# A minibinder against 16 kDa phloem protein 1

The target is 16 kDa phloem protein 1 from Petrosaviidae: MKYGVLEVLLVSGEGLKKTHLLGSSSQYVVMQCGTKTCTSKTSTGKNEKVWWNEKITFKLPSSQWKALTQLRITVMEKDKFTHDLPIGEAIVHLRAILREGEKKGHMELKPAPYNVVLKDGSYEGELKLGFKFISNVDAEFLDDEKNFRRG

The starting binder has 69 residues: QERRRYYREQIQSAANQAQTLKEQLGRDQRRRFARELLEQLGELPLSEFSAEDLAEARRVMPRLERFVQ

Predicted starting complex, target first:
């Protein structure tokens, strides 16, 4: 069975809206890629810029990735006392990344900024995201079979 | 509203990715990428866009079209 592997490098966030209480706040993201969902670790850093430096990987069967059009990223603010709250969302158009990777076997975009859109439609803050897609990854070793000649 | 945020997200992402293509990709790869982005954007109902989103689309789409040439 053949797979595509989409790696998302979640580098940093800058200028993210704070709905914060006193003290430092921390953020994480929830990424939705088709039917798959991944949650990042909590960020480090303070004030204007926060850091994750985290690679998030989606292993996608070929039957699934042909229908993918976008990656949805929800930025969450962690709250010590109540439910965590969404700050905003970013999306990334995936079709070009996936088709180029299918055509060439791989595709890479180095980290670049993506604007975060708030519930009211305004923009505040950005995420720095990189992408790597590798197509035609075998999920199976055809032949890590033992050496049949024991001789 | 939620739908207007969705269109805003689509256009803003395309603007971000257009800049990334300019900065990171060679001519042939950029052309293929831009073609795909234009196709995805062409699926959006422009009649439902706010005036601001439509203005942004009119800035971004010609840029992508130039990459395709």

The site combines a target helix, bearing R95, A96, I97, R99 and E100, with neighbouring strands and loops that present I91, H93 and the stretch from M107 to Y123. The binder lays its first helix along the strands and loops, and its second against the target helix. Residues named here with numbers of 69 and above are the target's, and the rest are the binder's.

All structures and binding outcomes are predictions, with no measured affinities behind them. Each round makes one or more swaps in the incumbent, the best design so far.

Round 1. The Q29→S variant is likely to bind the target less avidly than the starting design. In the binder's second helix, Q29 hydrogen-bonds to target E100 and lies against E100 and M107. Serine keeps the hydrogen bond but loses the packing, which suggests that the length of glutamine matters as well as its polar tip.

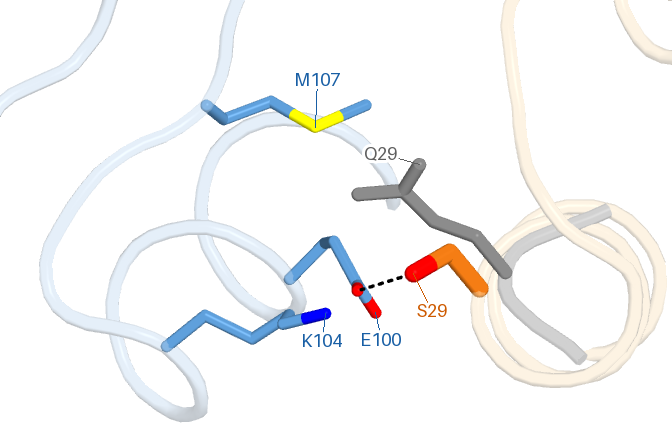
Q29→S near target E100, K104 and M107, with the old side chain gray, the new one orange and target residues blue. Dashes in these pictures mark polar contacts in a single prediction; a bond that most other predictions lack is treated as absent in the text.

Round 2. Variant F33→M behaves in the model as an improved binder and becomes the incumbent. From the second helix, F33 meets a hydrophobic patch of target A96, I97, M107 and L109. Methionine gives up L109, keeps the others and adds E100. A flexible, unbranched chain may follow this surface better than a rigid ring.

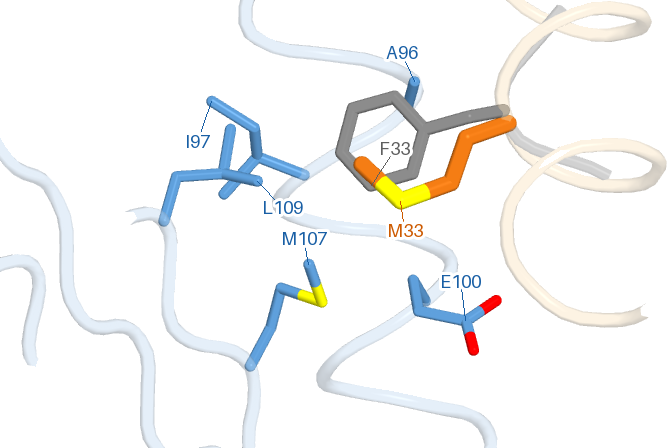
F33→M with target A96, I97, E100, M107 and L109.

Round 3. The complex between the target and the Q17→N variant is predicted to be far less tight than the incumbent's. Q17, in the first helix, hydrogen-bonds to the backbone of target H93 and rests against H93 and Y114. Asparagine offers the same amide on a chain one carbon shorter and only grazes these residues, so insufficient reach is the likely cause.

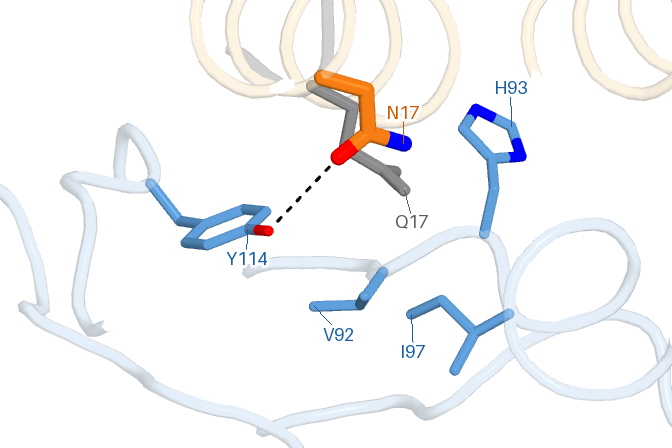
Q17→N with target V92, H93, I97 and Y114.

Round 4. The sequence containing Q17→R/E36→D is expected to bind far more loosely. The swaps replace both the glutamine at target H93 and a second-helix glutamate that touches A96 and forms a salt bridge with R99. The variant cannot be placed reliably on the target, so its contacts are unknown and neither swap can be singled out.

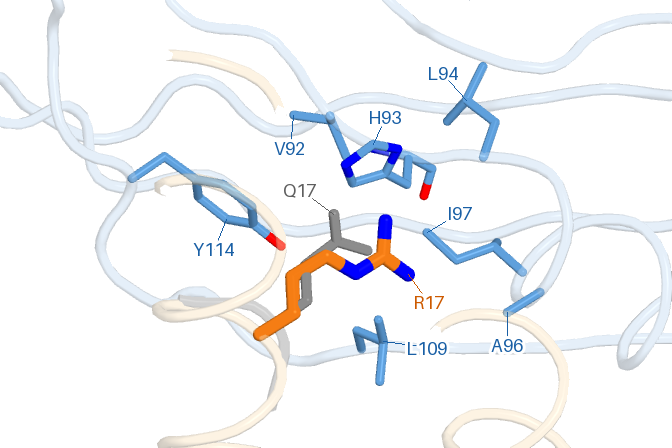
Q17→R, with the variant laid onto the earlier design's pose, near target H93, I97, L109 and Y114.

Round 5. Judged against the incumbent, E36→R confers greatly diminished predicted binding. Arginine still lies against target A96 and R99, but the salt bridge to R99 gives way to neighbouring positive charges. Since that packing survives, the charge reversal probably accounts for the loss.

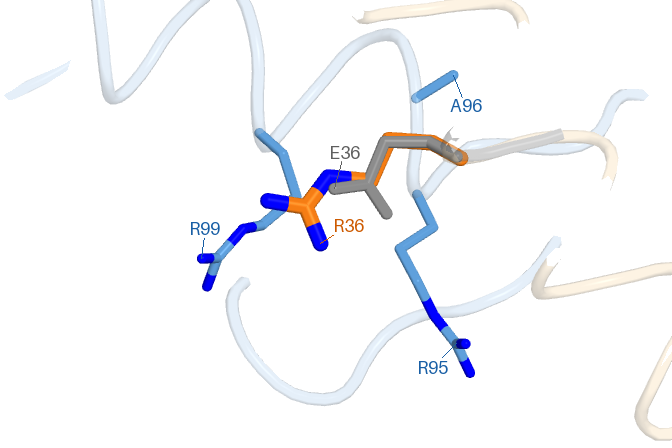
E36→R with target R95, A96 and R99.

Round 6. The M33→L/E39→A variant is likely to bind about as well as the incumbent, which is retained. Leucine keeps methionine's contacts with target A96, E100 and M107, though not I97. Binder position 39 only brushes the target's arginines before and after. Unless the swaps offset each other, position 33 accepts another aliphatic chain and E39 contributes little.

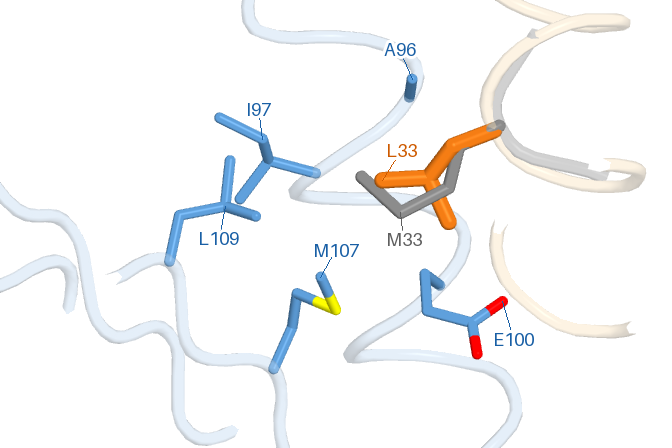
M33→L with target A96, I97, E100 and M107.

Round 7. Variant E2→Q behaves in the model as a binder equivalent to the incumbent and is not adopted. Near the start of the first helix, neither side chain makes lasting contact with the target, so removing the charge apparently disturbs little.

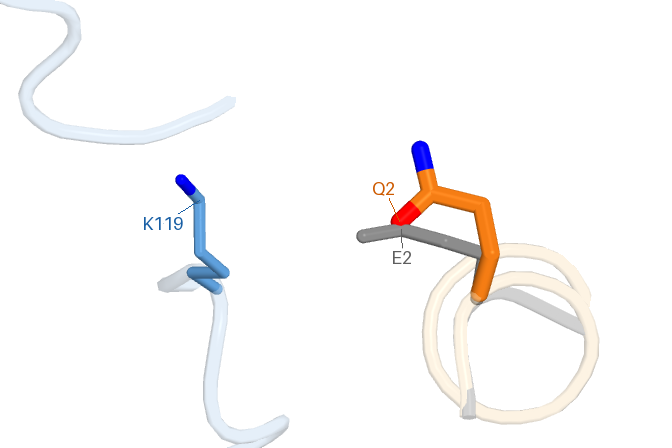
E2→Q with target K119.

Round 8. The complex with the E9→R/A14→F variant is predicted to be tighter, and both swaps join M33 in the incumbent. In the first helix, E9 forms a salt bridge with target R72 but sits close to the like charge of E89. Arginine pairs with E89 instead and keeps the packing against I91 and V117. Phenylalanine at 14 settles against target H93, which alanine hardly reaches, while binder L37 and Q40 lose their packing there. Better charge matching and the new ring contact may both help, but their shares cannot be separated.

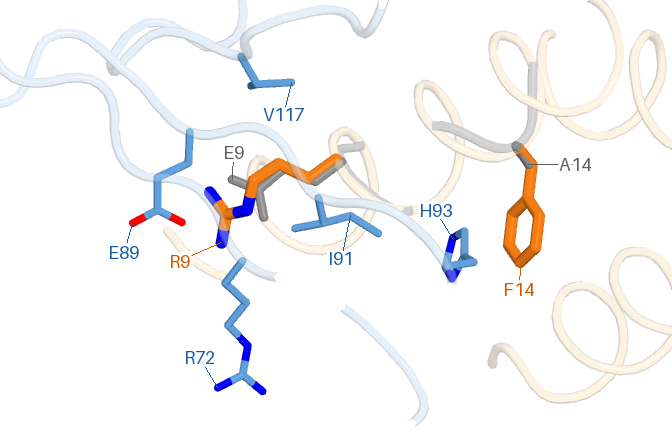
E9→R/A14→F with target R72, E89, I91, H93 and V117.

Round 9. The sequence containing R32→K is expected to bind more loosely than the new incumbent. R32, in the second helix, forms a salt bridge with target E100 and leans on K103. Lysine carries the same charge yet scarcely meets E100, suggesting that the pairing needs arginine's longer reach and broad guanidinium group.

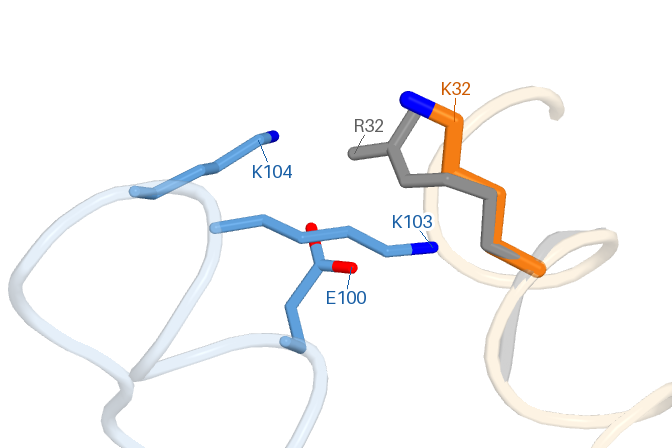
R32→K with target E100, K103 and K104.

Round 10. Judged against the incumbent, Q40→E confers no appreciable change in predicted binding and is not kept. Glutamate preserves this second-helix position's packing against target R95 and adds a salt bridge to it. R95 already pairs with binder E43, so another acid may gain too little to repay the cost of shedding water.

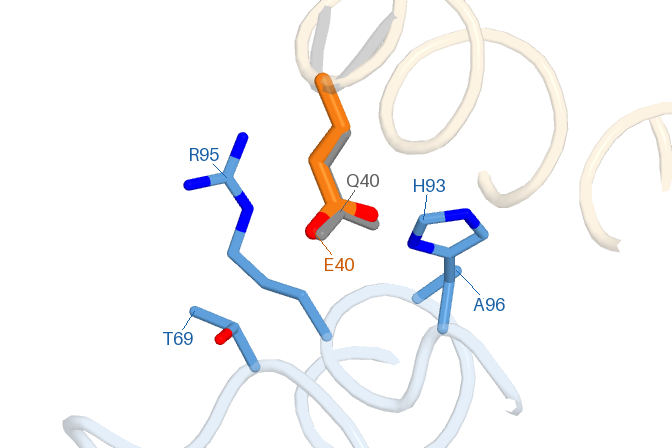
Q40→E with target T69, H93, R95 and A96.

Round 11. The Q12→R/E39→L variant is likely to bind far less avidly than the incumbent. Q12, in the first helix, hydrogen-bonds to target N115 and lies against Y123. Arginine stays on Y123 but bonds to the backbone of G121 instead, while binder R8 loses its hold on G121 and V117. Leucine at 39 finds no steady partner. Competition between the arginines is plausible, although neither swap is tested alone.

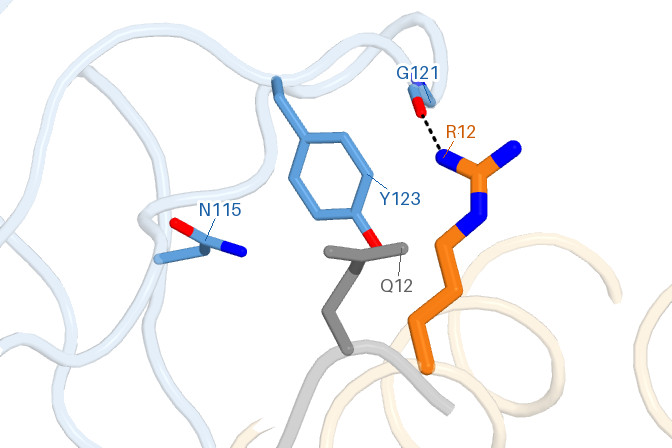
Q12→R with target N115, G121 and Y123.

Round 12. Variant F14→W behaves in the model as a compromised binder. Phenylalanine sits against target H93, whereas tryptophan makes only glancing contact, and binder R8 also slips off Y123. The larger ring seems to fit this space less well.

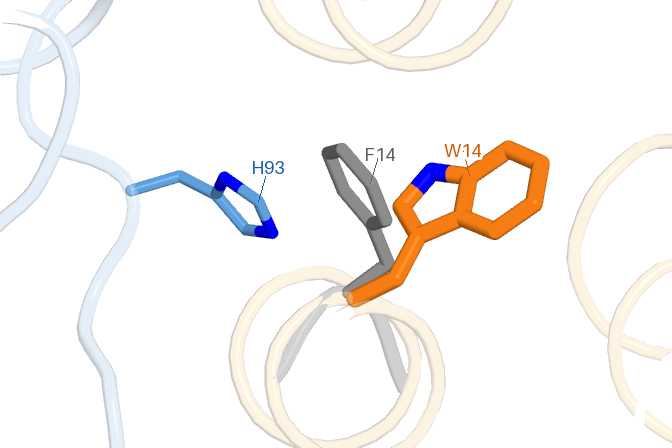
F14→W with target H93.

Round 13. The complex with the R5→K/N16→Y variant is predicted to be far less tight than the incumbent's. Both swaps lie in the first helix. Lysine keeps the hydrogen bond to the backbone of target K119 but trades contact with V117 for D120. Tyrosine covers P113, Y114 and N115 without asparagine's bond to the N115 backbone. Binder Q10 and Q12 also lose hydrogen bonds, and S13 its packing against I91. The bulky ring may unsettle the helix, though the lysine could share the blame.

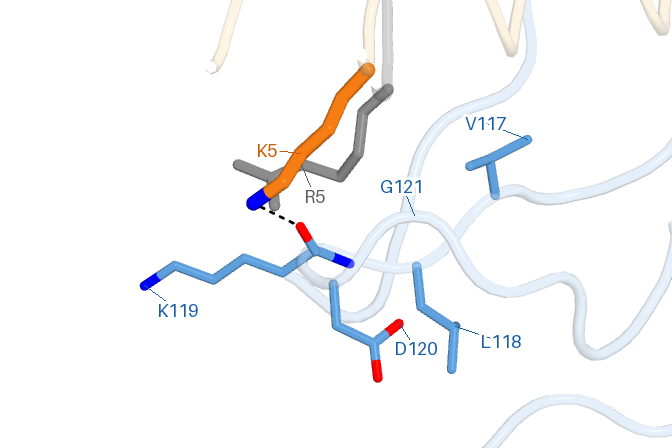
R5→K with target V117, K119 and D120.

Round 14. The sequence containing Q24→V/E43→D is expected to bind more loosely. Q24, at the end of the first helix, lies against target K110 and hydrogen-bonds to its backbone, while valine merely skims L109. In the second helix, aspartate loses the salt bridge that E43 makes with R95. Both replacements are shorter, and either loss could explain the result.

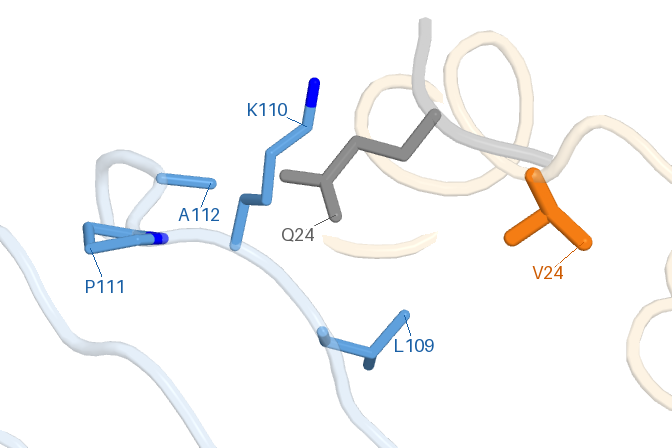
Q24→V with target L109, K110, P111 and A112.

Round 15. Judged against the incumbent, S13→L confers greatly diminished predicted binding. Midway along the first helix, serine hydrogen-bonds to the backbone of target I91. Leucine still touches I91 but has no hydroxyl to make that bond. Its bulk may also push the helix away, since binder R5 and R8 both lose their packing against V117.

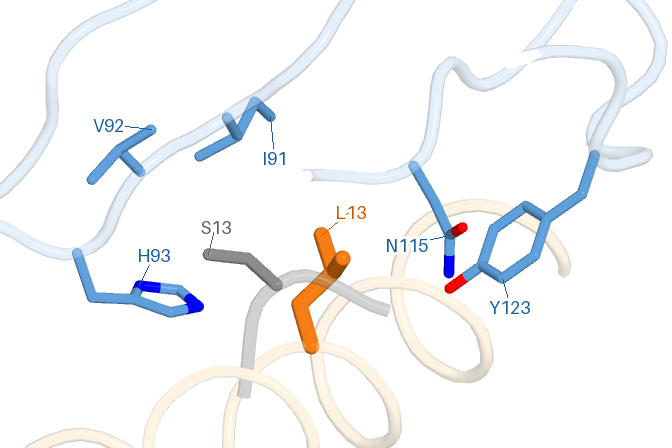
S13→L with target I91, V92, H93, N115 and Y123.

Round 16. The Q17→R variant is likely to bind far less avidly than the incumbent. Tried here without E36→D, arginine keeps the hydrogen bond to the backbone of target H93, but its packing moves from H93 and Y114 to I97 and L109. Binder S13 also loses its packing against I91. Together with round 3, this suggests that the position needs glutamine's particular length and shape, and that the hydrogen bond alone is insufficient.

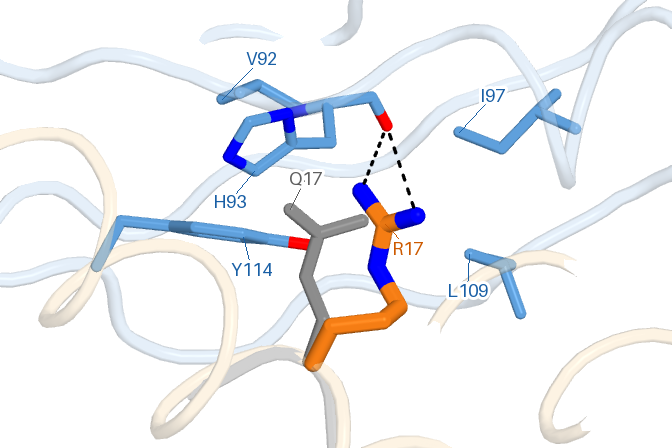
Q17→R with target H93, I97, L109 and Y114.

Round 17. Variant N16→S/Q24→E behaves in the model as a compromised binder. Serine retains the bond to the backbone of target N115 and the contact with Y114 but loses P113. Glutamate exchanges the hydrogen bond to the K110 backbone for a salt bridge with that residue. Nearby, binder T20 and L25 lose contact with A112 and M107, respectively. The new charge pair apparently fails to cover these losses, which cannot be divided between the swaps.

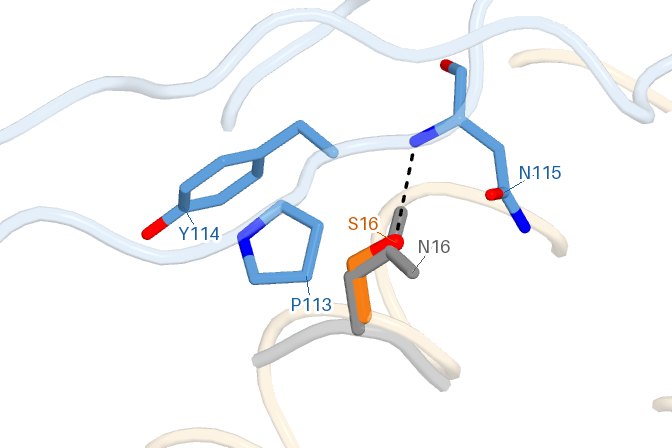
N16→S with target P113, Y114 and N115.

Round 18. The complex with the Q10→Y/Q24→W variant is predicted to be far less tight than the incumbent's. In the first helix, tyrosine keeps the hydrogen bond to target Q70 and spreads over Q70, I91 and H93, but the bond from the binder's backbone to H93 disappears. Tryptophan at 24 leaves K110 and finds no lasting contact. Either change may be responsible, and the added aromatic surface does not appear to compensate.

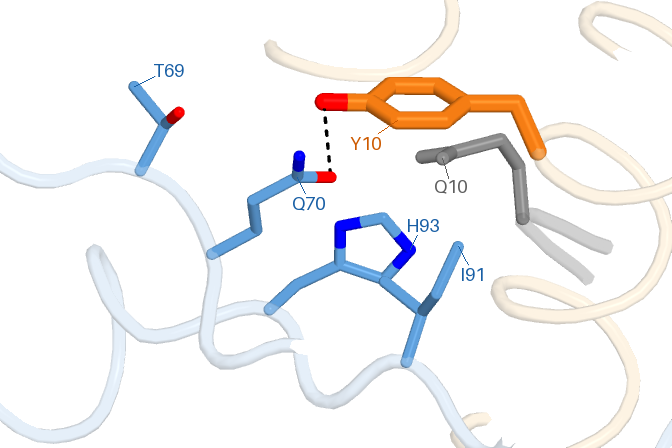
Q10→Y with target T69, Q70, I91 and H93.

The best design overall is the incumbent from round 8, E9→R/A14→F/F33→M, which is predicted to bind more tightly than the start: QERRRYYRRQIQSFANQAQTLKEQLGRDQRRRMARELLEQLGELPLSEFSAEDLAEARRVMPRLERFVQ

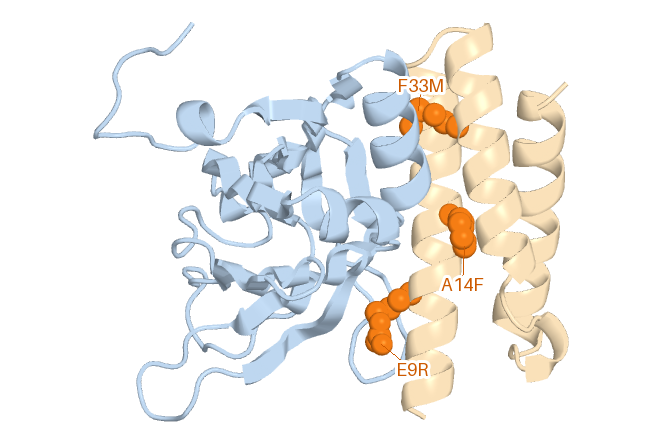
The whole final complex, with the target pale blue, the binder pale orange and the side chains changed by E9→R/A14→F/F33→M as orange spheres.

Along the binder's first helix, the predictions favor polar side chains sized to reach the target's backbone. The clearest cases are a small serine at 13, facing target I91, and glutamine at 17, facing H93 and Y114. Keeping R5, Q10, Q12, N16 and Q24 also looks prudent, although that evidence comes from paired swaps. Arginine at 9, beside target E89, and phenylalanine at 14, against H93, are favored as a pair.

Along the second helix, they favor a flexible aliphatic chain at 33, glutamine at 29, and charges that complement the target helix: arginine at 32 for E100, glutamate at 36 for R99 and, less certainly, glutamate at 43 for R95. Binder positions 2 and 40, and probably 39, tolerate modest change. The predictions argue against shortening side chains that just reach their partners, placing a positive charge at 36, and enlarging the final residues at 13, 14 or 17.